# Side-chain changes in an antibody Fv against a DUF4326 protein

The target was a DUF4326 domain-containing protein from Micromonosporaceae.

Target sequence: MGAQSRVRVQGDLYHPVVPSGAVYVGRQGFGLRRSPWANPFSLRSHDRAEALRLYRQWLVGQPALVERARQELAGKQLACWCHVEDACHADVLAEIIG

Starting Fv, numbered sequentially along each chain: VH: EVQLVQSGAEVKKPGASVKVSCKASGYTFIFSLMHWVRQAPGQGLEWIGGIDPKTGHAFYRRKFQGRVTMTADTSTSTVYMELSSLRSEDTAVYYCARLILKEFLLDYWGQGTLVTVSS VL: DVQVTQSPSSLSASVGDRVTITCRSSESLLSDDGINYLSWYLHKPGKAPQLLIYEASSRASGVPDRFSGSGSGTDFTLTISSLQPEDFATYYCQQYNVMPFTFGQGTKVEIK

Folding the sequences together gives this model.
Amino acid sequence: MGAQSRVRVQGDLYHPVVPSGAVYVGRQGFGLRRSPWANPFSLRSHDRAEALRLYRQWLVGQPALVERARQELAGKQLACWCHVEDACHADVLAEIIG
Amino acid sequence: EVQLVQSGAEVKKPGASVKVSCKASGYTFIFSLMHWVRQAPGQGLEWIGGIDPKTGHAFYRRKFQGRVTMTADTSTSTVYMELSSLRSEDTAVYYCARLILKEFLLDYWGQGTLVTVSS
Amino acid sequence: DVQVTQSPSSLSASVGDRVTITCRSSESLLSDDGINYLSWYLHKPGKAPQLLIYEASSRASGVPDRFSGSGSGTDFTLTISSLQPEDFATYYCQQYNVMPFTFGQGTKVEIK
């Protein structure tokens, strides 16, 4: 079973901090490497629901990437820049791998 | 709709301080960073720094370190930038701009605040 | 700091002209994920700057398709395929690959 919780990246853009026990799942920037599970769709739309729907379709169409997520992310918090109350691609990722 | 409304123009003497405000609406204030960029007359855009309004943590471009302070008031959805020890070269239009964290883009900007430093 | 330098500093053109503005970065903006972290802005006097292009070639929401971005690595181009009266402005490129954010010096486009 995969991890079900998210945490926001801490610190600032000069010095981002991924909390201990978390894996970063966002885009490349500011010393953080792009995650294989980063959402490629959010940059084209202000509609978060549509970006998340497209992310789900994109992710499930890549069984090898999903299997890698189950192996690498199981039991770990998923770190991204989104506030934890905001809907985020990390929620979709957690659902698919859990 | 996202709006960033800034305080009005300021005229200051060298050595004084100025505090510019930026009131945000149309989005959840603490979900994005707020950044400040200025444009001196005849010059391009220059990034000054940013603040995370959720934590109050600010970070600044090196040349402004020690002269600039950014703060946020979540109860009014307002960020402030204070620049001290003003010099004539600080004459500029100062913009606040929202940074969307997922894409790291400055997508919405305030209307700008002219700060004039003259003796 | 990463320097970005625009060319030309200014130009004059007629409505309907194709306009090309270049931006050169002192370091590659192409990251390991194959994305170039360069954006373009439009700025008119007395107005807020407006995001036009991000990731070198993606149009921001609401931006007309006459605006296009291209390039990779250190050399980038903003093209306006058919200049309109509302397009007179100063255009800026910005790198956002590393801190601090840095902007080009700007290109002023004047309509004849």

All structures and outcomes were computed rather than measured, so every statement about binding is a prediction.

## Trial 1: heavy-chain Lys102 to Glu

Heavy-chain Lys102, in CDR-H3, lay against target Cys82 and near the like charge of target Arg48. Its change to Glu was predicted to be beneficial, and the variant became the current lead. The glutamate hydrogen-bonded to the target backbone at Arg27 and Trp81 and packed against Trp81. Reversing the charge probably relieved repulsion while supplying an acceptor for backbone NH groups.

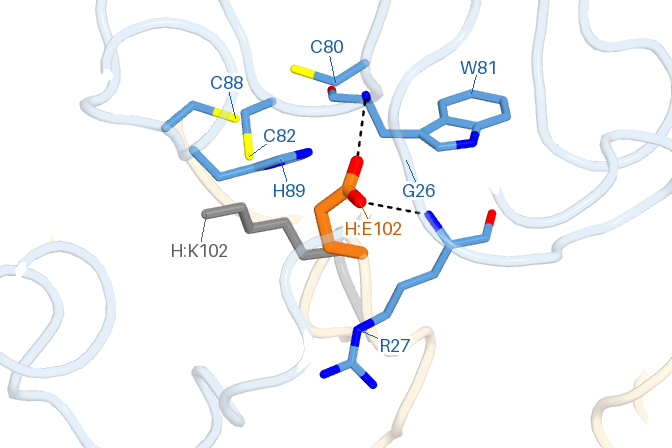
Heavy-chain Lys102 (gray) to Glu (orange), with target residues including Arg27, Trp81, Cys82 and His89 in blue. These views use one predicted model apiece and draw its polar contacts as dashes; the description keeps to bonds found in a majority of the models.

## Trial 2: light-chain Ser31 to Ala and Ala60 to Val

Light-chain Ser31 (CDR-L1) rested on target Gln28, while light-chain Ala60 (CDR-L2) had no stable partner. The change to Ala31 and Val60 was predicted to be beneficial, and both were carried forward. Ala31 kept the Gln28 contact, Val60 grazed target Arg44, and neighboring light-chain Ser61 gained a backbone-to-backbone hydrogen bond with that arginine. CDR-L2 may have settled more closely, although neither change was tested alone.

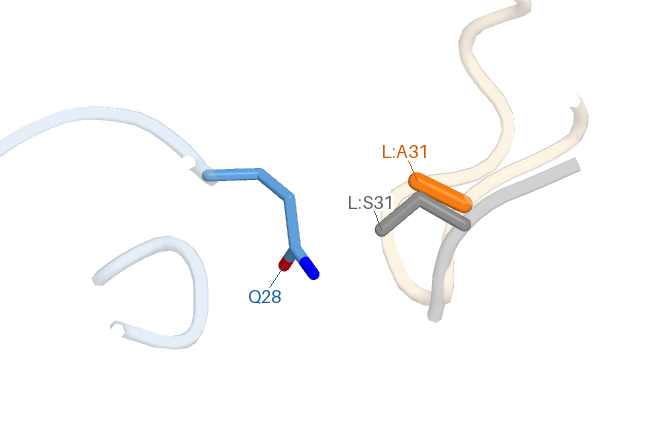
Light-chain Ser31 to Ala, beside target Gln28.

## Trial 3: light-chain Val98 to Ile and Phe101 to Gly

In CDR-L3, light-chain Val98 skimmed target Phe30 and light-chain Phe101 packed against it. Ile and Gly at these positions were predicted to be strongly deleterious and were not kept. The variant could not be placed reliably on the target. Losing an aromatic ring seemed a likelier cause than adding a methyl group, but the trial did not separate them.

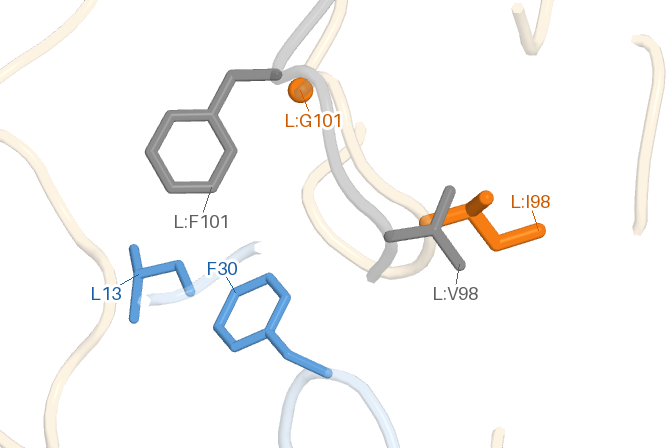
Light-chain Val98 to Ile and Phe101 to Gly, overlaid on the current lead's pose near target Leu13 and Phe30.

## Trial 4: heavy-chain Lys54 to Ser and light-chain Met99 to Leu

Heavy-chain Lys54 (CDR-H2) touched target His83 and formed a salt bridge with Glu85. Light-chain Met99 (CDR-L3) covered the target's hydrophobic patch of Leu13, Tyr14 and Phe30. Together, Ser54 and Leu99 were predicted to be beneficial, and they entered the current lead.

The serine hydrogen-bonded to target Arg8, and the leucine covered the same patch as methionine. Heavy-chain Ile30 reached target His83, while heavy-chain Glu102 exchanged its Arg27 bond and Trp81 packing for contact with target Cys82 and a hydrogen bond to His89. Either removing a positive charge near Arg8 or placing a less flexible side chain on the patch could have helped.

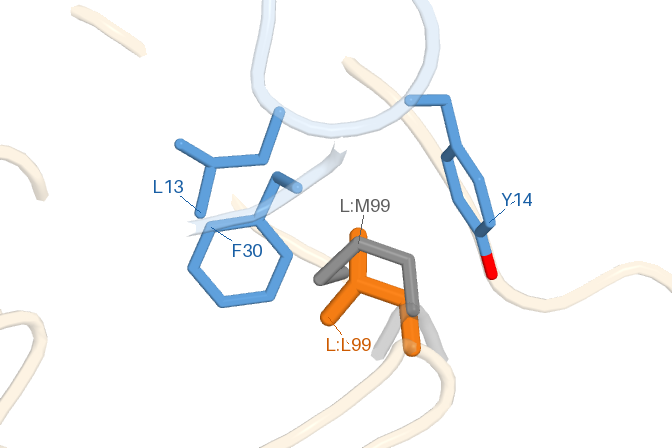
Light-chain Met99 to Leu, with target Leu13, Tyr14 and Phe30.

## Trial 5: light-chain Ala31 to His and Tyr54 to Asn

Light-chain Ala31 by now only brushed target Gln28. Light-chain Tyr54, a framework residue, hydrogen-bonded to target Ser42 and Ser45 and lay against Ser42 and Arg44. The combination of His31 and Asn54 was predicted to be deleterious, so the current lead stood. Histidine gained packing and a hydrogen bond at Gln28, but asparagine kept only a faint contact with Arg44. The short amide apparently lacked the tyrosine's reach, a loss that may have outweighed the gain.

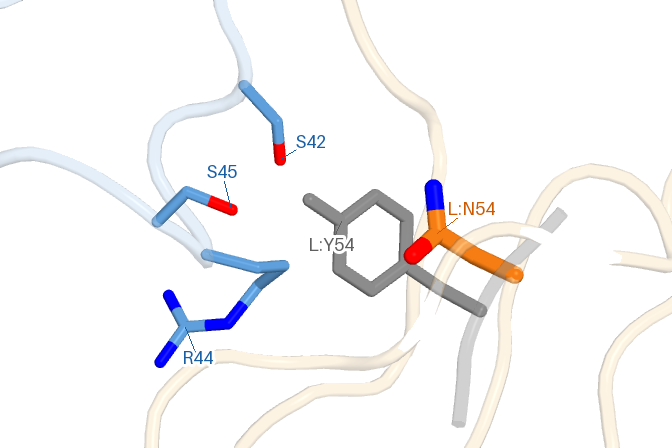
Light-chain Tyr54 to Asn, with target Ser42, Arg44 and Ser45.

## Trial 6: heavy-chain Asp52 to Asn and Ile100 to Met

Heavy-chain Asp52 (CDR-H2) formed a salt bridge with target Arg8, and heavy-chain Ile100 (CDR-H3) leaned on target Arg44. Replacing them with Asn and Met was predicted to be strongly deleterious, and the variant was dropped. Asn52 held no lasting contact, heavy-chain Ser54 also lost Arg8, and Met100 only grazed target Leu43 and Arg44. Neutralizing the aspartate plausibly released Arg8, though looser packing by methionine may have contributed.

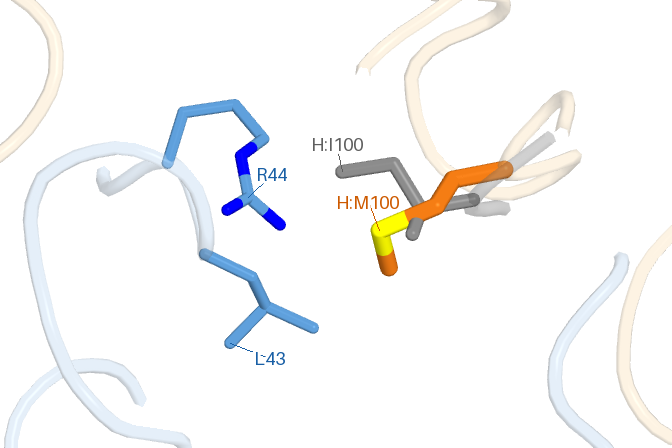
Heavy-chain Ile100 to Met, beside target Leu43 and Arg44.

## Trial 7: heavy-chain Leu105 to Tyr and light-chain Ser61 to Asp

Both positions faced target Arg44, heavy-chain Leu105 (CDR-H3) through a marginal contact and light-chain Ser61 (CDR-L2) through its backbone hydrogen bond. The variant with Tyr105 and Asp61, predicted to be strongly deleterious, was set aside. The tyrosine bonded to target Ser42 and packed against Arg44, but the aspartate lacked the backbone bond, and light-chain Leu51 lost Arg44 too. The new contacts may have displaced a better-fitting arrangement around the arginine.

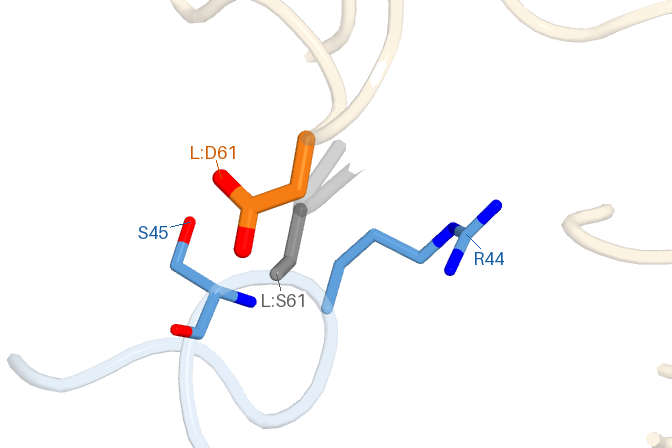
Light-chain Ser61 to Asp, near target Arg44 and Ser45.

## Trial 8: heavy-chain Phe104 to Leu

Heavy-chain Phe104 (CDR-H3) nestled among target Leu13, Phe30 and Trp81. Leu alone at this position was predicted to be strongly deleterious, and Phe stayed. Leucine reached only Phe30, and farther away heavy-chain Asp52 and Ser54 lost their bonds to target Arg8. Hydrophobicity seemed insufficient without the breadth of the ring.

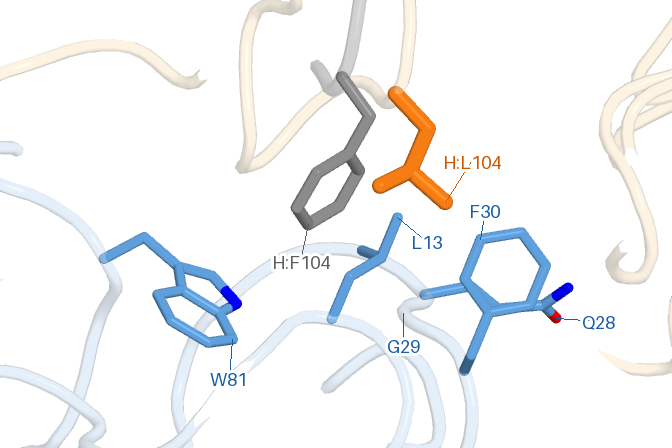
Heavy-chain Phe104 to Leu, among target Leu13, Phe30 and Trp81.

## Trial 9: light-chain Asp32 to Ser and Pro100 to Phe

Light-chain Asp32 (CDR-L1) paired with target Arg33, and light-chain Pro100 (CDR-L3) lightly touched target Tyr14. Introducing Ser and Phe was predicted to be strongly deleterious, and neither was retained. Serine reduced the salt bridge to a hydrogen bond, phenylalanine found no stable partner, and heavy-chain Phe59 lost target Leu13. The cost may have come from the missing charge, the loss of proline's restraint on the loop, or both.

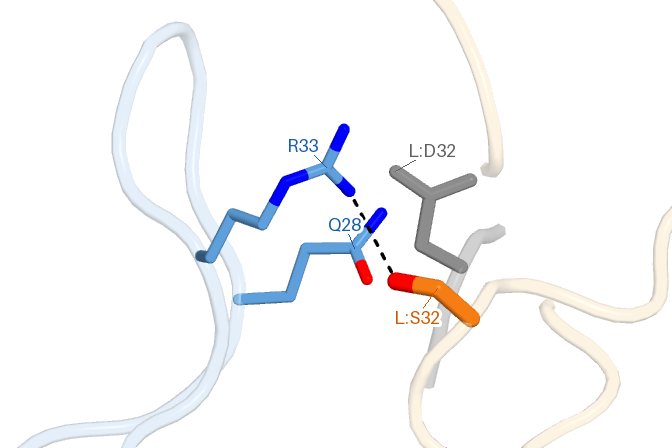
Light-chain Asp32 to Ser, with target Gln28 and Arg33.

## Trial 10: heavy-chain Ile100 to Tyr

Heavy-chain Ile100, which packed against target Arg44, was changed to Tyr on its own. This was predicted to be strongly deleterious and left the current lead in place. Tyrosine contacted both target Leu43 and Arg44, yet light-chain Leu51 lost Arg44, light-chain Tyr54 lost its bond to target Ser42, and heavy-chain Glu102 lost target His89. The larger ring probably disturbed the fit of its neighbors.

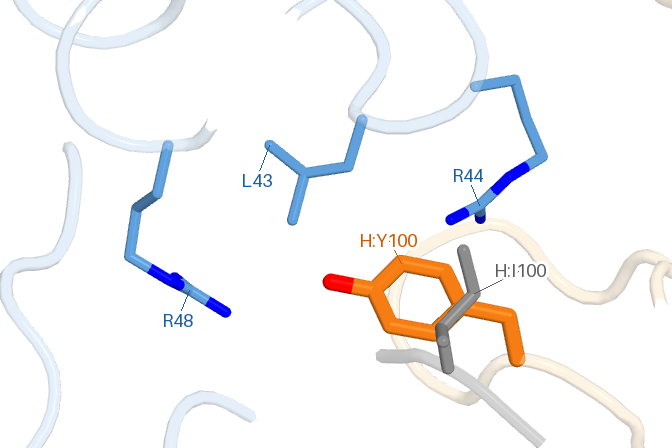
Heavy-chain Ile100 to Tyr, with target Leu43, Arg44 and Arg48.

## Trial 11: heavy-chain Glu102 to Asp and light-chain Tyr96 to Phe

Heavy-chain Glu102 bonded to the target's Trp81 backbone and His89 and touched Cys82, while light-chain Tyr96 (CDR-L3) skimmed target Phe30. Asp102 and Phe96, though chemically conservative, were together predicted to be strongly deleterious and were discarded. No dependable pose emerged. Aspartate may have been too short to reach the glutamate's partners, but a role for the lost tyrosine hydroxyl could not be excluded.

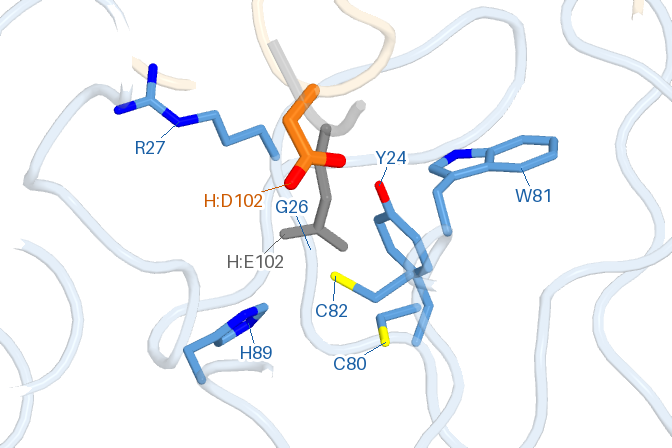
Heavy-chain Glu102 to Asp, with target residues including Arg27, Trp81, Cys82 and His89.

## Trial 12: heavy-chain Ser54 to Lys and light-chain Leu99 to Pro

Heavy-chain Ser54 bonded to target Arg8, and light-chain Leu99 spanned target Leu13, Tyr14 and Phe30. Restoring Lys while introducing Pro was predicted to be strongly deleterious, so Ser and Leu remained. Lysine regained target His83 and Glu85 in place of Arg8, and proline kept Tyr14 and Phe30 but missed Leu13. The recovered salt bridge apparently could not offset the lost bond and thinner hydrophobic cover.

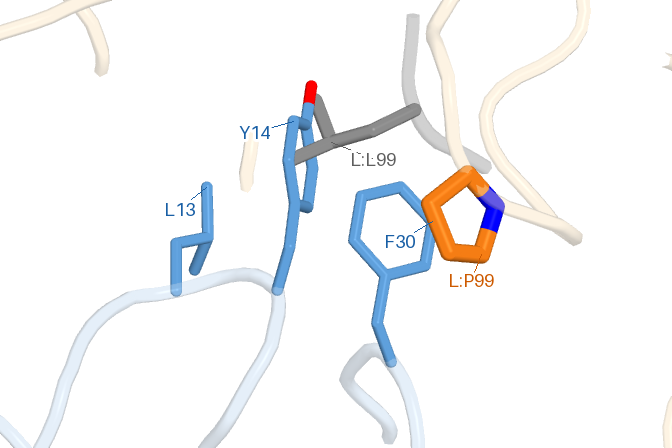
Light-chain Leu99 to Pro, with target Leu13, Tyr14 and Phe30.

## Trial 13: heavy-chain Ser54 to Trp and light-chain Tyr37 to Phe

Heavy-chain Ser54, a partner of target Arg8, became Trp, and light-chain Tyr37 (CDR-L1), at the fringe of target Gln28 and Arg34, became Phe. The pair was predicted to be deleterious and was not adopted. Tryptophan packed against target Arg8 and His83 and bonded to His83, while phenylalanine rested on Gln28. However, light-chain Asp33 lost Gln28 and heavy-chain Glu102 lost target His89, suggesting that the added packing came at the expense of polar contacts.

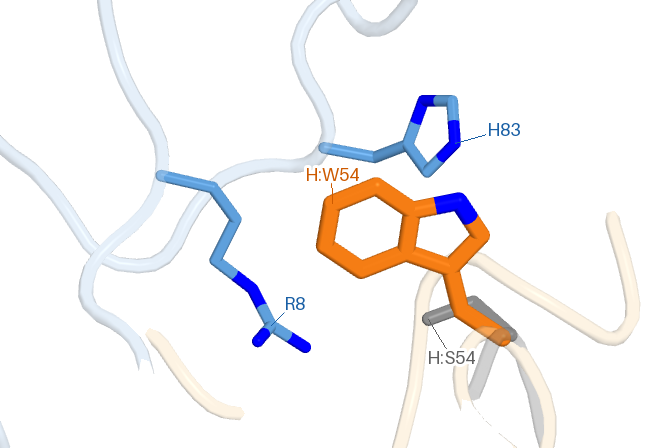
Heavy-chain Ser54 to Trp, with target Arg8 and His83.

## Trial 14: heavy-chain Asp107 to Tyr

Heavy-chain Asp107 (CDR-H3) lay against target Arg44 and formed a salt bridge with it. Tyr here was predicted to be strongly deleterious, and the aspartate was kept. The variant had no trustworthy pose from which to read contacts. Removing the arginine's countercharge, adding bulk beside it, or both could have been responsible.

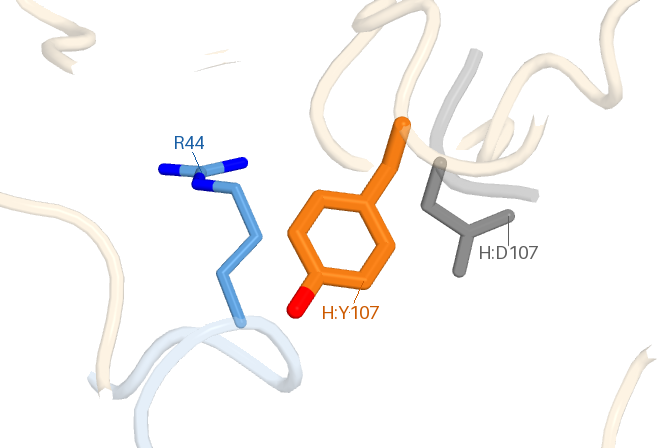
Heavy-chain Asp107 to Tyr, beside target Arg44.

## Trial 15: heavy-chain Phe104 to Met and Asp107 to Ser

Heavy-chain Phe104 bridged target Leu13, Phe30 and Trp81, and heavy-chain Asp107 paired with target Arg44. Exchanging them for Met and Ser was predicted to be strongly deleterious, leaving the current lead unchanged. The modeled placement was again uncertain. Loss of both the ring and the charge was a plausible cause, consistent with the single changes at these positions.

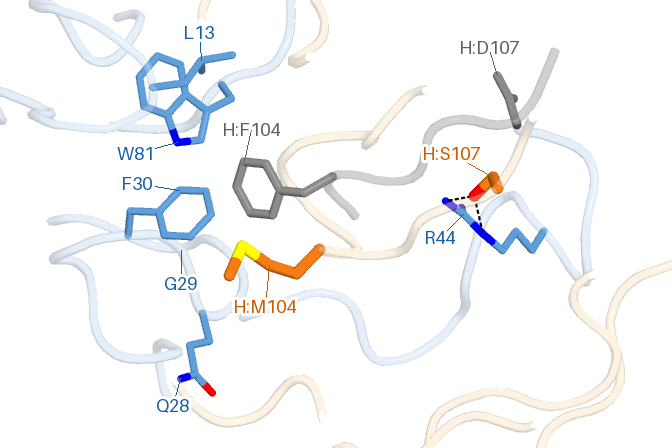
Heavy-chain Phe104 to Met and Asp107 to Ser, with target residues including Leu13, Phe30, Arg44 and Trp81.

## The resulting design

The best design was that of trial 4, predicted to bind far better than the start. It carried heavy-chain Lys54 to Ser and Lys102 to Glu, with light-chain Ser31 to Ala, Ala60 to Val and Met99 to Leu.

Final sequence: VH: EVQLVQSGAEVKKPGASVKVSCKASGYTFIFSLMHWVRQAPGQGLEWIGGIDPSTGHAFYRRKFQGRVTMTADTSTSTVYMELSSLRSEDTAVYYCARLILEEFLLDYWGQGTLVTVSS VL: DVQVTQSPSSLSASVGDRVTITCRSSESLLADDGINYLSWYLHKPGKAPQLLIYEASSRVSGVPDRFSGSGSGTDFTLTISSLQPEDFATYYCQQYNVLPFTFGQGTKVEIK

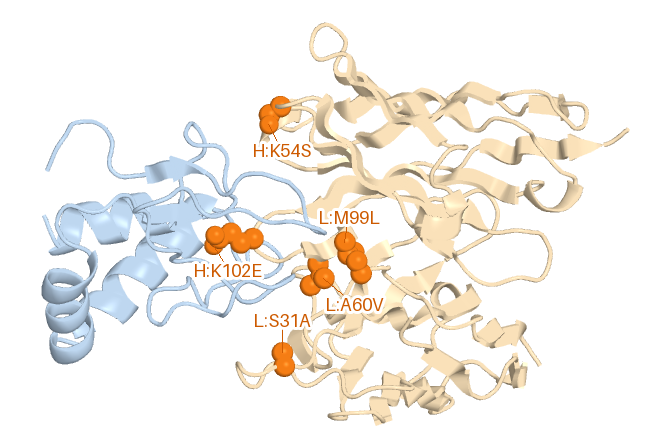
The final complex, with the target in pale blue, the binder in pale orange and side chains that differ from the start as orange spheres.

## What the target wanted from a binder

The predictions favored acidic side chains facing the target's arginines: heavy-chain Asp52 at Arg8, heavy-chain Asp107 at Arg44 and light-chain Asp32 at Arg33. Light-chain Asp33 and Glu55 paired similarly with target Arg34 and Arg27 but were never varied. The only improvement traced to a single change was glutamate at heavy-chain 102, which in the final design reached the target's Trp81 backbone and His89.

On the hydrophobic surface of target Leu13, Tyr14, Phe30 and Trp81, the predictions favored an aromatic ring at heavy-chain 104 and, on the evidence of paired changes, light-chain Leu99 and Phe101. Along target Ser42 to Ser45 they favored compact heavy-chain Ile100 and, less certainly, light-chain Tyr54 and the backbone bond of light-chain Ser61. Small, polar serine at heavy-chain 54 belonged to the best combination, though it was never tested alone.

The predictions argued against a positive charge at heavy-chain 102, shortened or neutralized acids, loss of the contacting aromatic rings, and extra bulk around target Arg44, where added contacts came with the loss of existing ones.